The starting design is a helical minibinder of 87 residues that rests its second and third helices against a bacterial DUF1330 domain-containing protein. Every structure here is a model, and every statement about binding comes from computation rather than experiment.

Target sequence: MSAAYLVGHVTVKNNDKWAEYRSKVPATLAPWGAELVFRGTQAASYAGEMAHPEIVVIRFPDQAAVDQWHRSAAYQALLPVRALAAEVVLTSYQD

Starting binder sequence: SEEIRERILRAFREWMERASLSELESFAEGYREFRDEARRTGDYRQLKAFLNMHAYRDDPELRNAGELLVEALDRLYEELLERIRRQ

Structure prediction before any mutation:
Amino acid sequence: MSAAYLVGHVTVKNNDKWAEYRSKVPATLAPWGAELVFRGTQAASYAGEMAHPEIVVIRFPDQAAVDQWHRSAAYQALLPVRALAAEVVLTSYQD
Amino acid sequence: SEEIRERILRAFREWMERASLSELESFAEGYREFRDEARRTGDYRQLKAFLNMHAYRDDPELRNAGELLVEALDRLYEELLERIRRQ
Repeated sequence: MSAAYLVGHVTVKNNDKWAEYRSKVPATLAPWGAELVFRGTQAASYAGEMAHPEIVVIRFPDQAAVDQWHRSAAYQALLPVRALAAEVVLTSYQD
Repeated sequence: SEEIRERILRAFREWMERASLSELESFAEGYREFRDEARRTGDYRQLKAFLNMHAYRDDPELRNAGELLVEALDRLYEELLERIRRQ
């Protein structure tokens, strides 16, 4: 089975709520074998538009793990804080 | 090795000094829960994943350090709780 990569493109709206969200997200990810690959800020644009300057990339063992994490009660409980904290585009990719 | 372990411990202590009370409390709660589960089951994979997700991981030398940190962090857990109490 191929690994899957969760990619978030983020614009932070409220720094305190974003810090709260970030402090609680690791516990929701750990049961599913997730690993932080990369965080960063857009440095340049060479083609197309990306409205959200921050990026996070998280690798999961497979796409099923991403789906299970996303629908988990633990993660879903964080959606109200996430909504106050940031605008997020959250997608997954398989290799 | 002992050198890598000492670097990990130093990085974690430095993170504790910068972290907010909310970050410290969230970490302490998660660490206790995943540690207790790991001790009960003998399976440390979730605890390692939890540790690898935290902000001190931004240091490239500490990527995949969770296993080494698991071995060391029991020594630091009392320091973490004391720091939380001082907040």

The binder's second helix runs along a target helix, with binder Glu23 and Ser26 meeting target Ser23, and binder Phe34 covering target Ala27, Ala30 and Pro31. From the third helix, Gln46 lies against target Pro31, Ala49 against Ala30, Phe50 against Pro26 and Ala27, and His54 against Pro26. Binder Met53 reaches between the target helix and the neighbouring strand, touching Pro26, Leu29, Glu35 and Leu36, while binder Arg57 hydrogen-bonds to the backbone of Leu36. This design is the first template, and a mutant replaces the template only if it is predicted to bind better.

The first mutant, N52A, is predicted to weaken binding sharply. Binder Asn52, in the third helix, has no lasting contact with the target, yet with alanine there the binder can no longer be placed reliably. The contacts do not explain this, although the asparagine could be supporting the binder's own structure.

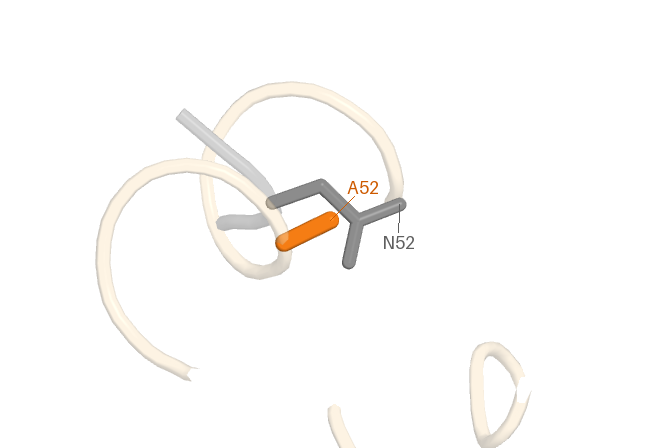
N52A laid onto the template's pose, with the old side chain in gray and the new in orange; target residues, blue in these close-ups, are too distant to be drawn here. These views use one predicted model apiece and draw its polar contacts as dashes; the text counts only contacts that most of the models share.

For M53I, the predicted effect is strongly negative. Methionine spans target Pro26, Leu29, Glu35 and Leu36, whereas the isoleucine mutant finds no well-defined position on the target. Both side chains are hydrophobic, but isoleucine is shorter and branches next to the backbone, so it may not reach the same surface as this template sits.

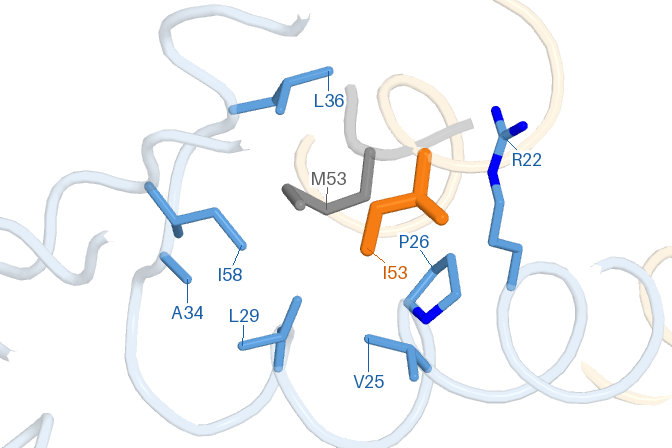
M53I laid onto the template's pose, among target residues including Pro26, Leu29, Ala34 and Leu36.

F34N/A49Y/R57H is predicted to weaken binding. The docking becomes uncertain, so only the old contacts can guide us. Asparagine removes the ring that covers target Ala27, Ala30 and Pro31, tyrosine adds bulk where a methyl group meets Ala30, and histidine shortens the side chain that reached the Leu36 backbone. Any of these could be responsible.

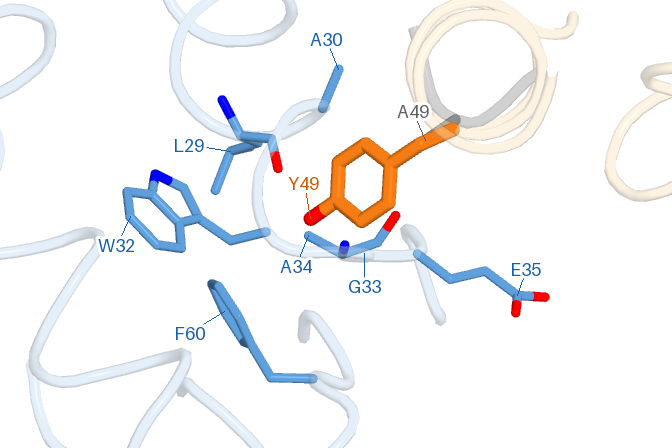
A49Y laid onto the template's pose, near target Leu29, Ala30, Trp32, Gly33, Ala34 and Glu35.

Q46D has a large negative predicted effect. Binder Gln46 lies against target Pro31, and with aspartate the model loses any dependable arrangement of the two chains. A short, charged side chain is plausibly a poor cover for a proline ring, and aspartate also favors a helix less than glutamine does.

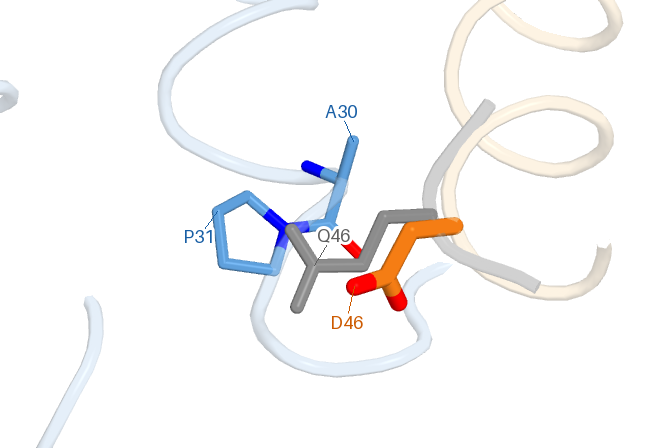
Q46D beside target Ala30 and Pro31.

With N64Y, predicted binding is essentially unchanged. Asn64 sits in the binder loop after the third helix and only grazes target Glu35, and the tyrosine makes no persistent contact at all. An aromatic ring has little to offer when it finds no surface to lie against. The template keeps its asparagine.

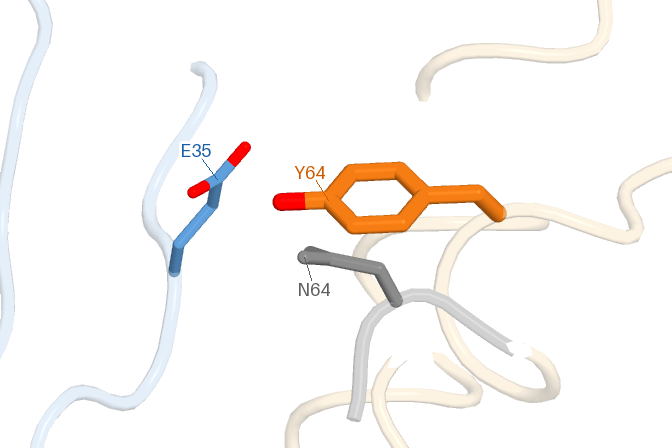
N64Y near target Glu35.

The mutant F34Y/Q46Y/R57L is predicted to weaken binding considerably, and its position on the target is unresolved. Both tyrosines fall where the original side chains meet target Pro31, so crowding is possible. Leucine, meanwhile, cannot make the side-chain hydrogen bond that binder Arg57 gives to the Leu36 backbone. The individual contributions cannot be separated.

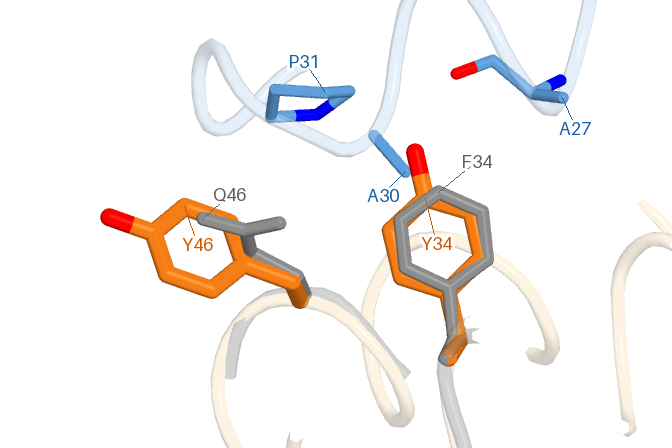
F34Y and Q46Y laid onto the template's pose, beside target Ala27, Ala30 and Pro31.

For H54F/R57Q/D58L, the predicted effect is strongly positive. Binder Gln57 lies against target Arg22 and hydrogen-bonds to its backbone, replacing the arginine's bond to Leu36. Phe54 only brushes target Ser23 and Pro26, and Leu58, like the aspartate before it, has no regular partner. The binder also settles differently: its Ser26 moves from target Ser23 to Lys24, and its Met53 gains Ala30 while letting go of Glu35.

A neutral amide may suit the neighbourhood of target Arg22 and Arg39 better than another positive charge, and phenylalanine offers a less polar face to Pro26. No single mutation can be credited, however. All three are carried forward in the new template.

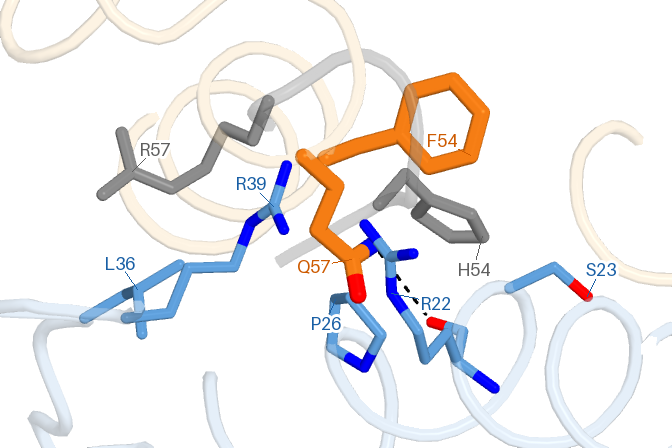
R57Q and H54F, with the old binder laid onto the new pose, near target Arg22, Ser23, Pro26, Leu36 and Arg39.

On this template, F34M is predicted to weaken binding greatly. The phenylalanine covers target Ala27, Ala30 and Pro31, but methionine keeps only Ala27. Because this mutation stands alone, it is good evidence that hydrophobicity is not enough at binder position 34. Such small target side chains make a shallow surface, which a broad, rigid ring probably covers better than a flexible chain.

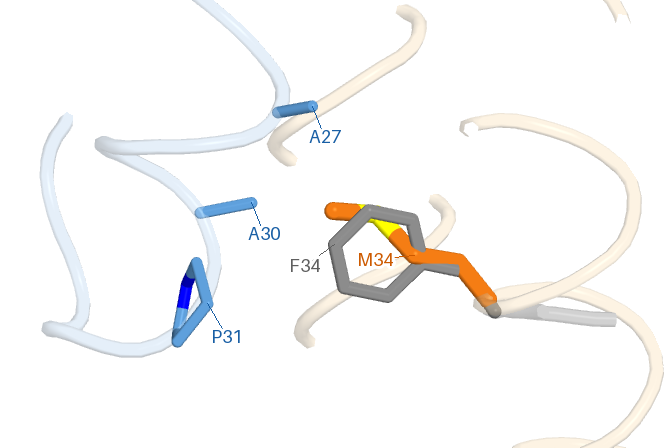
F34M against target Ala27, Ala30 and Pro31.

The predicted effect of F34Y/F54Y/Y56E is markedly negative. No trustworthy binding mode emerges. The mutant adds hydroxyl groups to two rings that face largely nonpolar surface, and it replaces binder Tyr56, which rests on target Leu36 and Val37, with a charged side chain. Each change makes the interface more polar, which may be the shared problem.

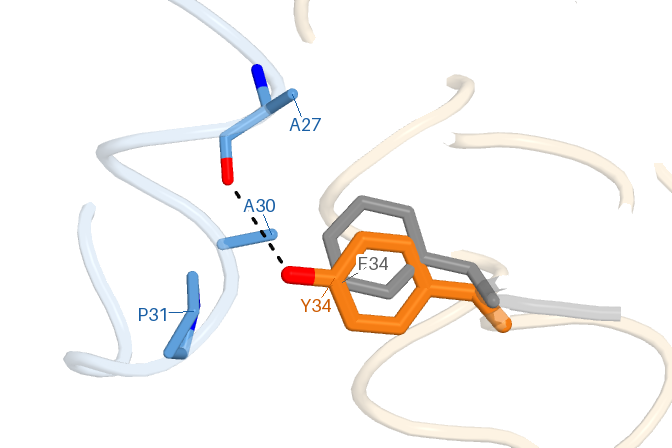
F34Y beside target Ala27, Ala30 and Pro31.

F54E is predicted to weaken binding. The glutamate actually sits against target Pro26, which the phenylalanine only skims, but that puts a carboxylate beside a ring with no hydrogen bond to donate. Elsewhere, binder Gln57 loses its bond to the Arg22 backbone, and binder Glu23 and Ser26 lose target Ala19 and Lys24, respectively. I would infer that position 54 prefers a nonpolar side chain.

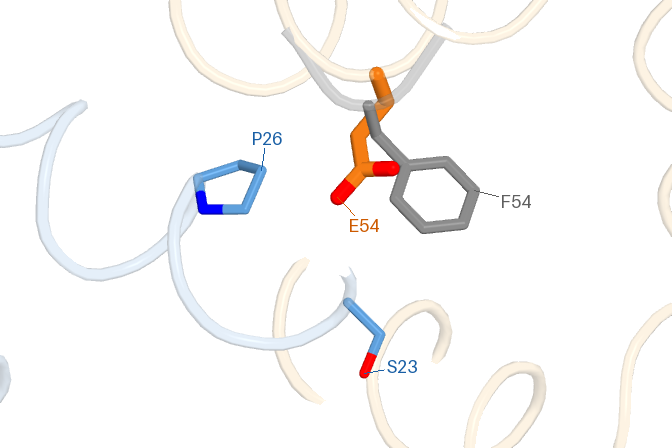
F54E near target Ser23 and Pro26.

For F34Y/Q57W/G66A, the predicted effect is large and negative, even though the interface looks richer. Binder Tyr34 keeps the phenylalanine's contacts and adds a hydrogen bond to the backbone of target Ala27. Trp57 spreads over target Arg22, Leu36, Arg39 and Val56, and the backbones of binder Tyr56 and Trp57 both hydrogen-bond to Arg39. Position 66, in the binder's fourth helix, stays off the target.

The glutamine's bond to the Arg22 backbone is gone, but the contacts do not readily account for so large a drop. Every mutant containing Tyr34 has fared poorly, though always with other mutations present.

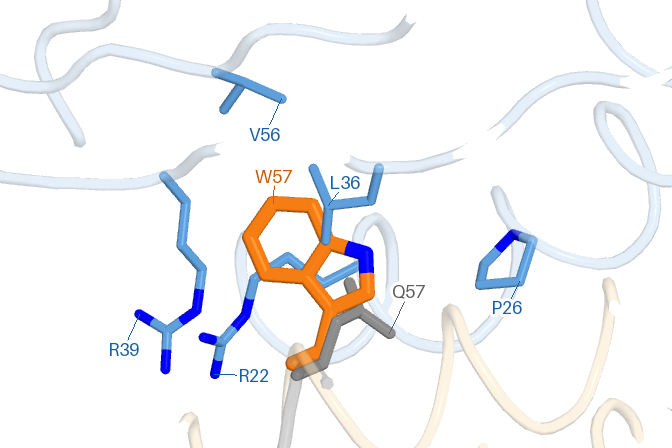
Q57W among target Arg22, Pro26, Leu36, Arg39 and Val56.

Q46L is predicted to weaken binding substantially. Leucine touches target Pro31 just as glutamine does, and binder Arg63 even gains a hydrogen bond to the backbone of target Val37, so the contacts leave the result unexplained. Taken with the aspartate mutant, it suggests that this position favors glutamine's particular combination of length and a neutral, polar tip.

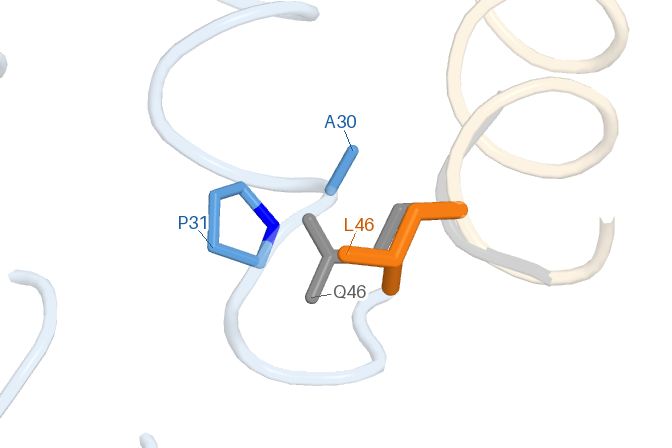
Q46L beside target Ala30 and Pro31.

The predicted effect of S22F is neutral. Binder Ser22, in the second helix, hydrogen-bonds to target Lys24, whereas phenylalanine lies against Glu20 and Lys24. Binder Glu29 gains a salt bridge to Lys24 and binder Ser26 regains target Ser23, but Gln57 leaves target Arg22 and binder Glu23 leaves Ala19. The gains and losses appear to cancel, which also suggests that the Gln57 bond to Arg22 is not indispensable. Serine stays in the template.

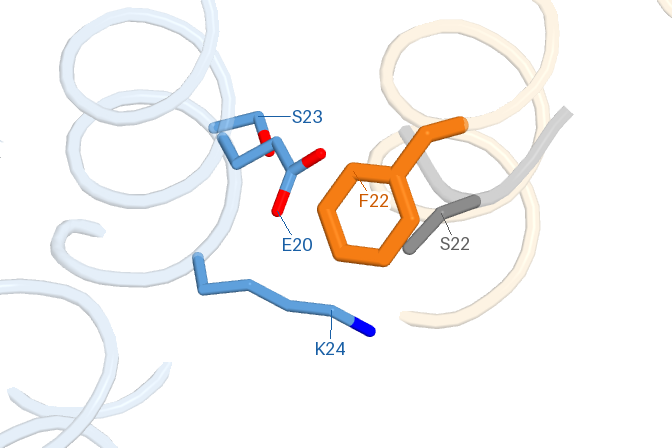
S22F near target Glu20, Ser23 and Lys24.

E14A is predicted to strengthen binding. Position 14 belongs to the binder's first helix, and neither glutamate nor alanine engages the target. The differences appear elsewhere, with binder Phe54 seated more firmly on target Pro26 and binder Glu23 releasing Ala19. The effect is presumably indirect, perhaps through alanine's preference for helices or the removal of a charge, but the contacts cannot establish the cause. This mutant becomes the template.

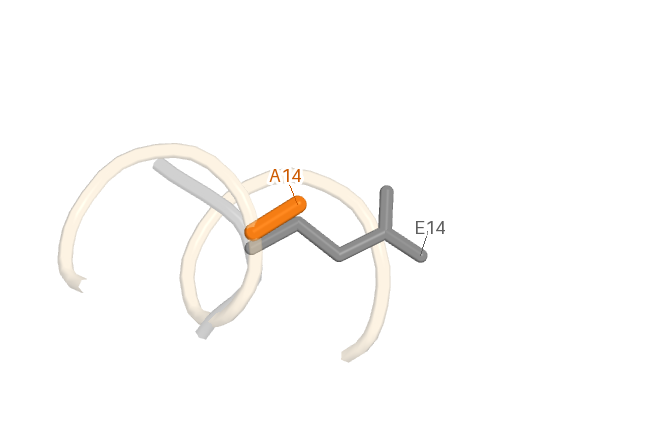
E14A, with no target residue close enough to be drawn.

E23F/Q46R/F54Y has a strongly negative predicted effect. Binder Phe23 touches target Ala19 and Ser23 but cannot keep the glutamate's hydrogen bond to the Glu20 backbone. Arg46 still meets target Pro31, and Tyr54 stays on Pro26 while bonding to the backbone of target Ser23. Binder Ser26 shifts from Lys24 to Ser23, and the bonds from binder Ser22 to Lys24 and from Gln57 to the Arg22 backbone disappear. The new hydrogen bond seems a poor exchange for those lost, though the blame cannot be assigned to one mutation.

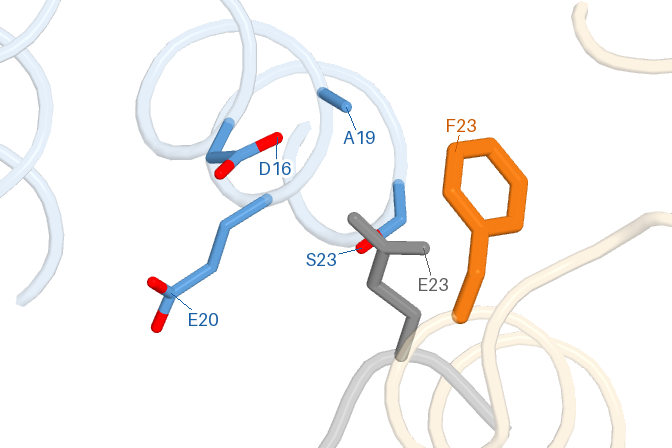
E23F beside target Asp16, Ala19, Glu20 and Ser23.

Made on the current template, M53I is predicted to strengthen binding. Methionine here touches target Pro26, Leu29, Ala30, Ala34, Glu35 and Leu36, while isoleucine confines itself to Pro26, Leu29 and Ala34. Binder Glu23 recovers target Ala19, and binder Tyr56 loses Phe38. The smaller footprint suggests that a compact, less flexible side chain fits this hydrophobic patch well.

The same mutation was strongly unfavorable in the starting design. The intervening changes at binder positions 14, 54, 57 and 58 may have seated the third helix so that methionine's reach is no longer needed. Isoleucine is kept.

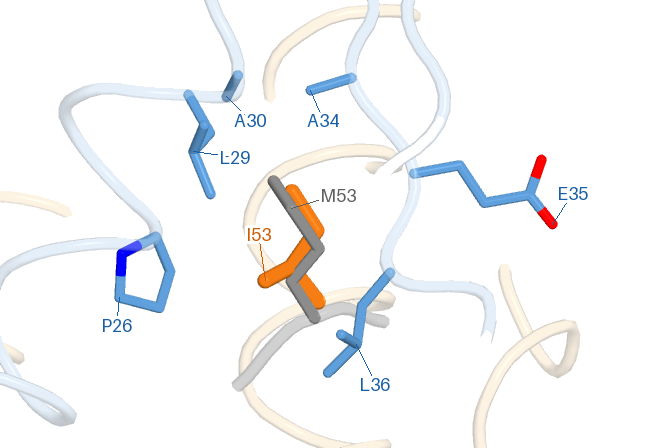
M53I among target Pro26, Leu29, Ala30, Ala34, Glu35 and Leu36.

The best design overall is therefore E14A/M53I/H54F/R57Q/D58L. It is predicted to bind far more strongly than the starting design, and its interface is modelled with confidence.

Final binder sequence: SEEIRERILRAFRAWMERASLSELESFAEGYREFRDEARRTGDYRQLKAFLNIFAYQLDPELRNAGELLVEALDRLYEELLERIRRQ

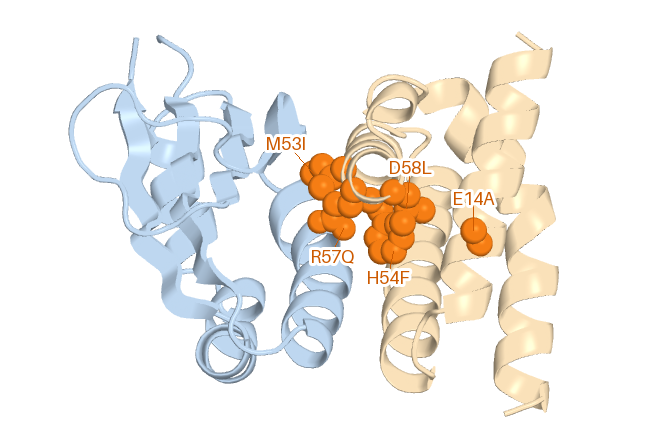
The whole final complex, with the target in pale blue, the binder in pale orange and the side chains that differ from the start as orange spheres.

The predictions favor a binder that covers the target's shallow patch of Pro26, Ala27, Leu29, Ala30 and Pro31 with well-fitted nonpolar side chains. That means phenylalanine at binder position 34 and, once the surrounding residues support it, isoleucine at 53. Phe54 and the retained Ala49 and Phe50 complete the cover. At the margins, the favored arrangement has binder Gln46 beside target Pro31, binder Glu23 bonding to the Glu20 backbone, binder Tyr56 on the strand at Leu36 and Val37, and a neutral Gln57 near target Arg22 and Arg39. Away from the interface, binder Asn52 is worth keeping and Ala14 is preferred to glutamate.

The predictions argue against a flexible chain at binder position 34, a carboxylate at 54, and either aspartate or leucine at 46. Tyrosine at 34 or 54 and tryptophan at 57 are also suspect, although they were tried only in combinations. On this surface, added contacts alone do not raise predicted affinity, and a mutation has to be judged in the template that carries it.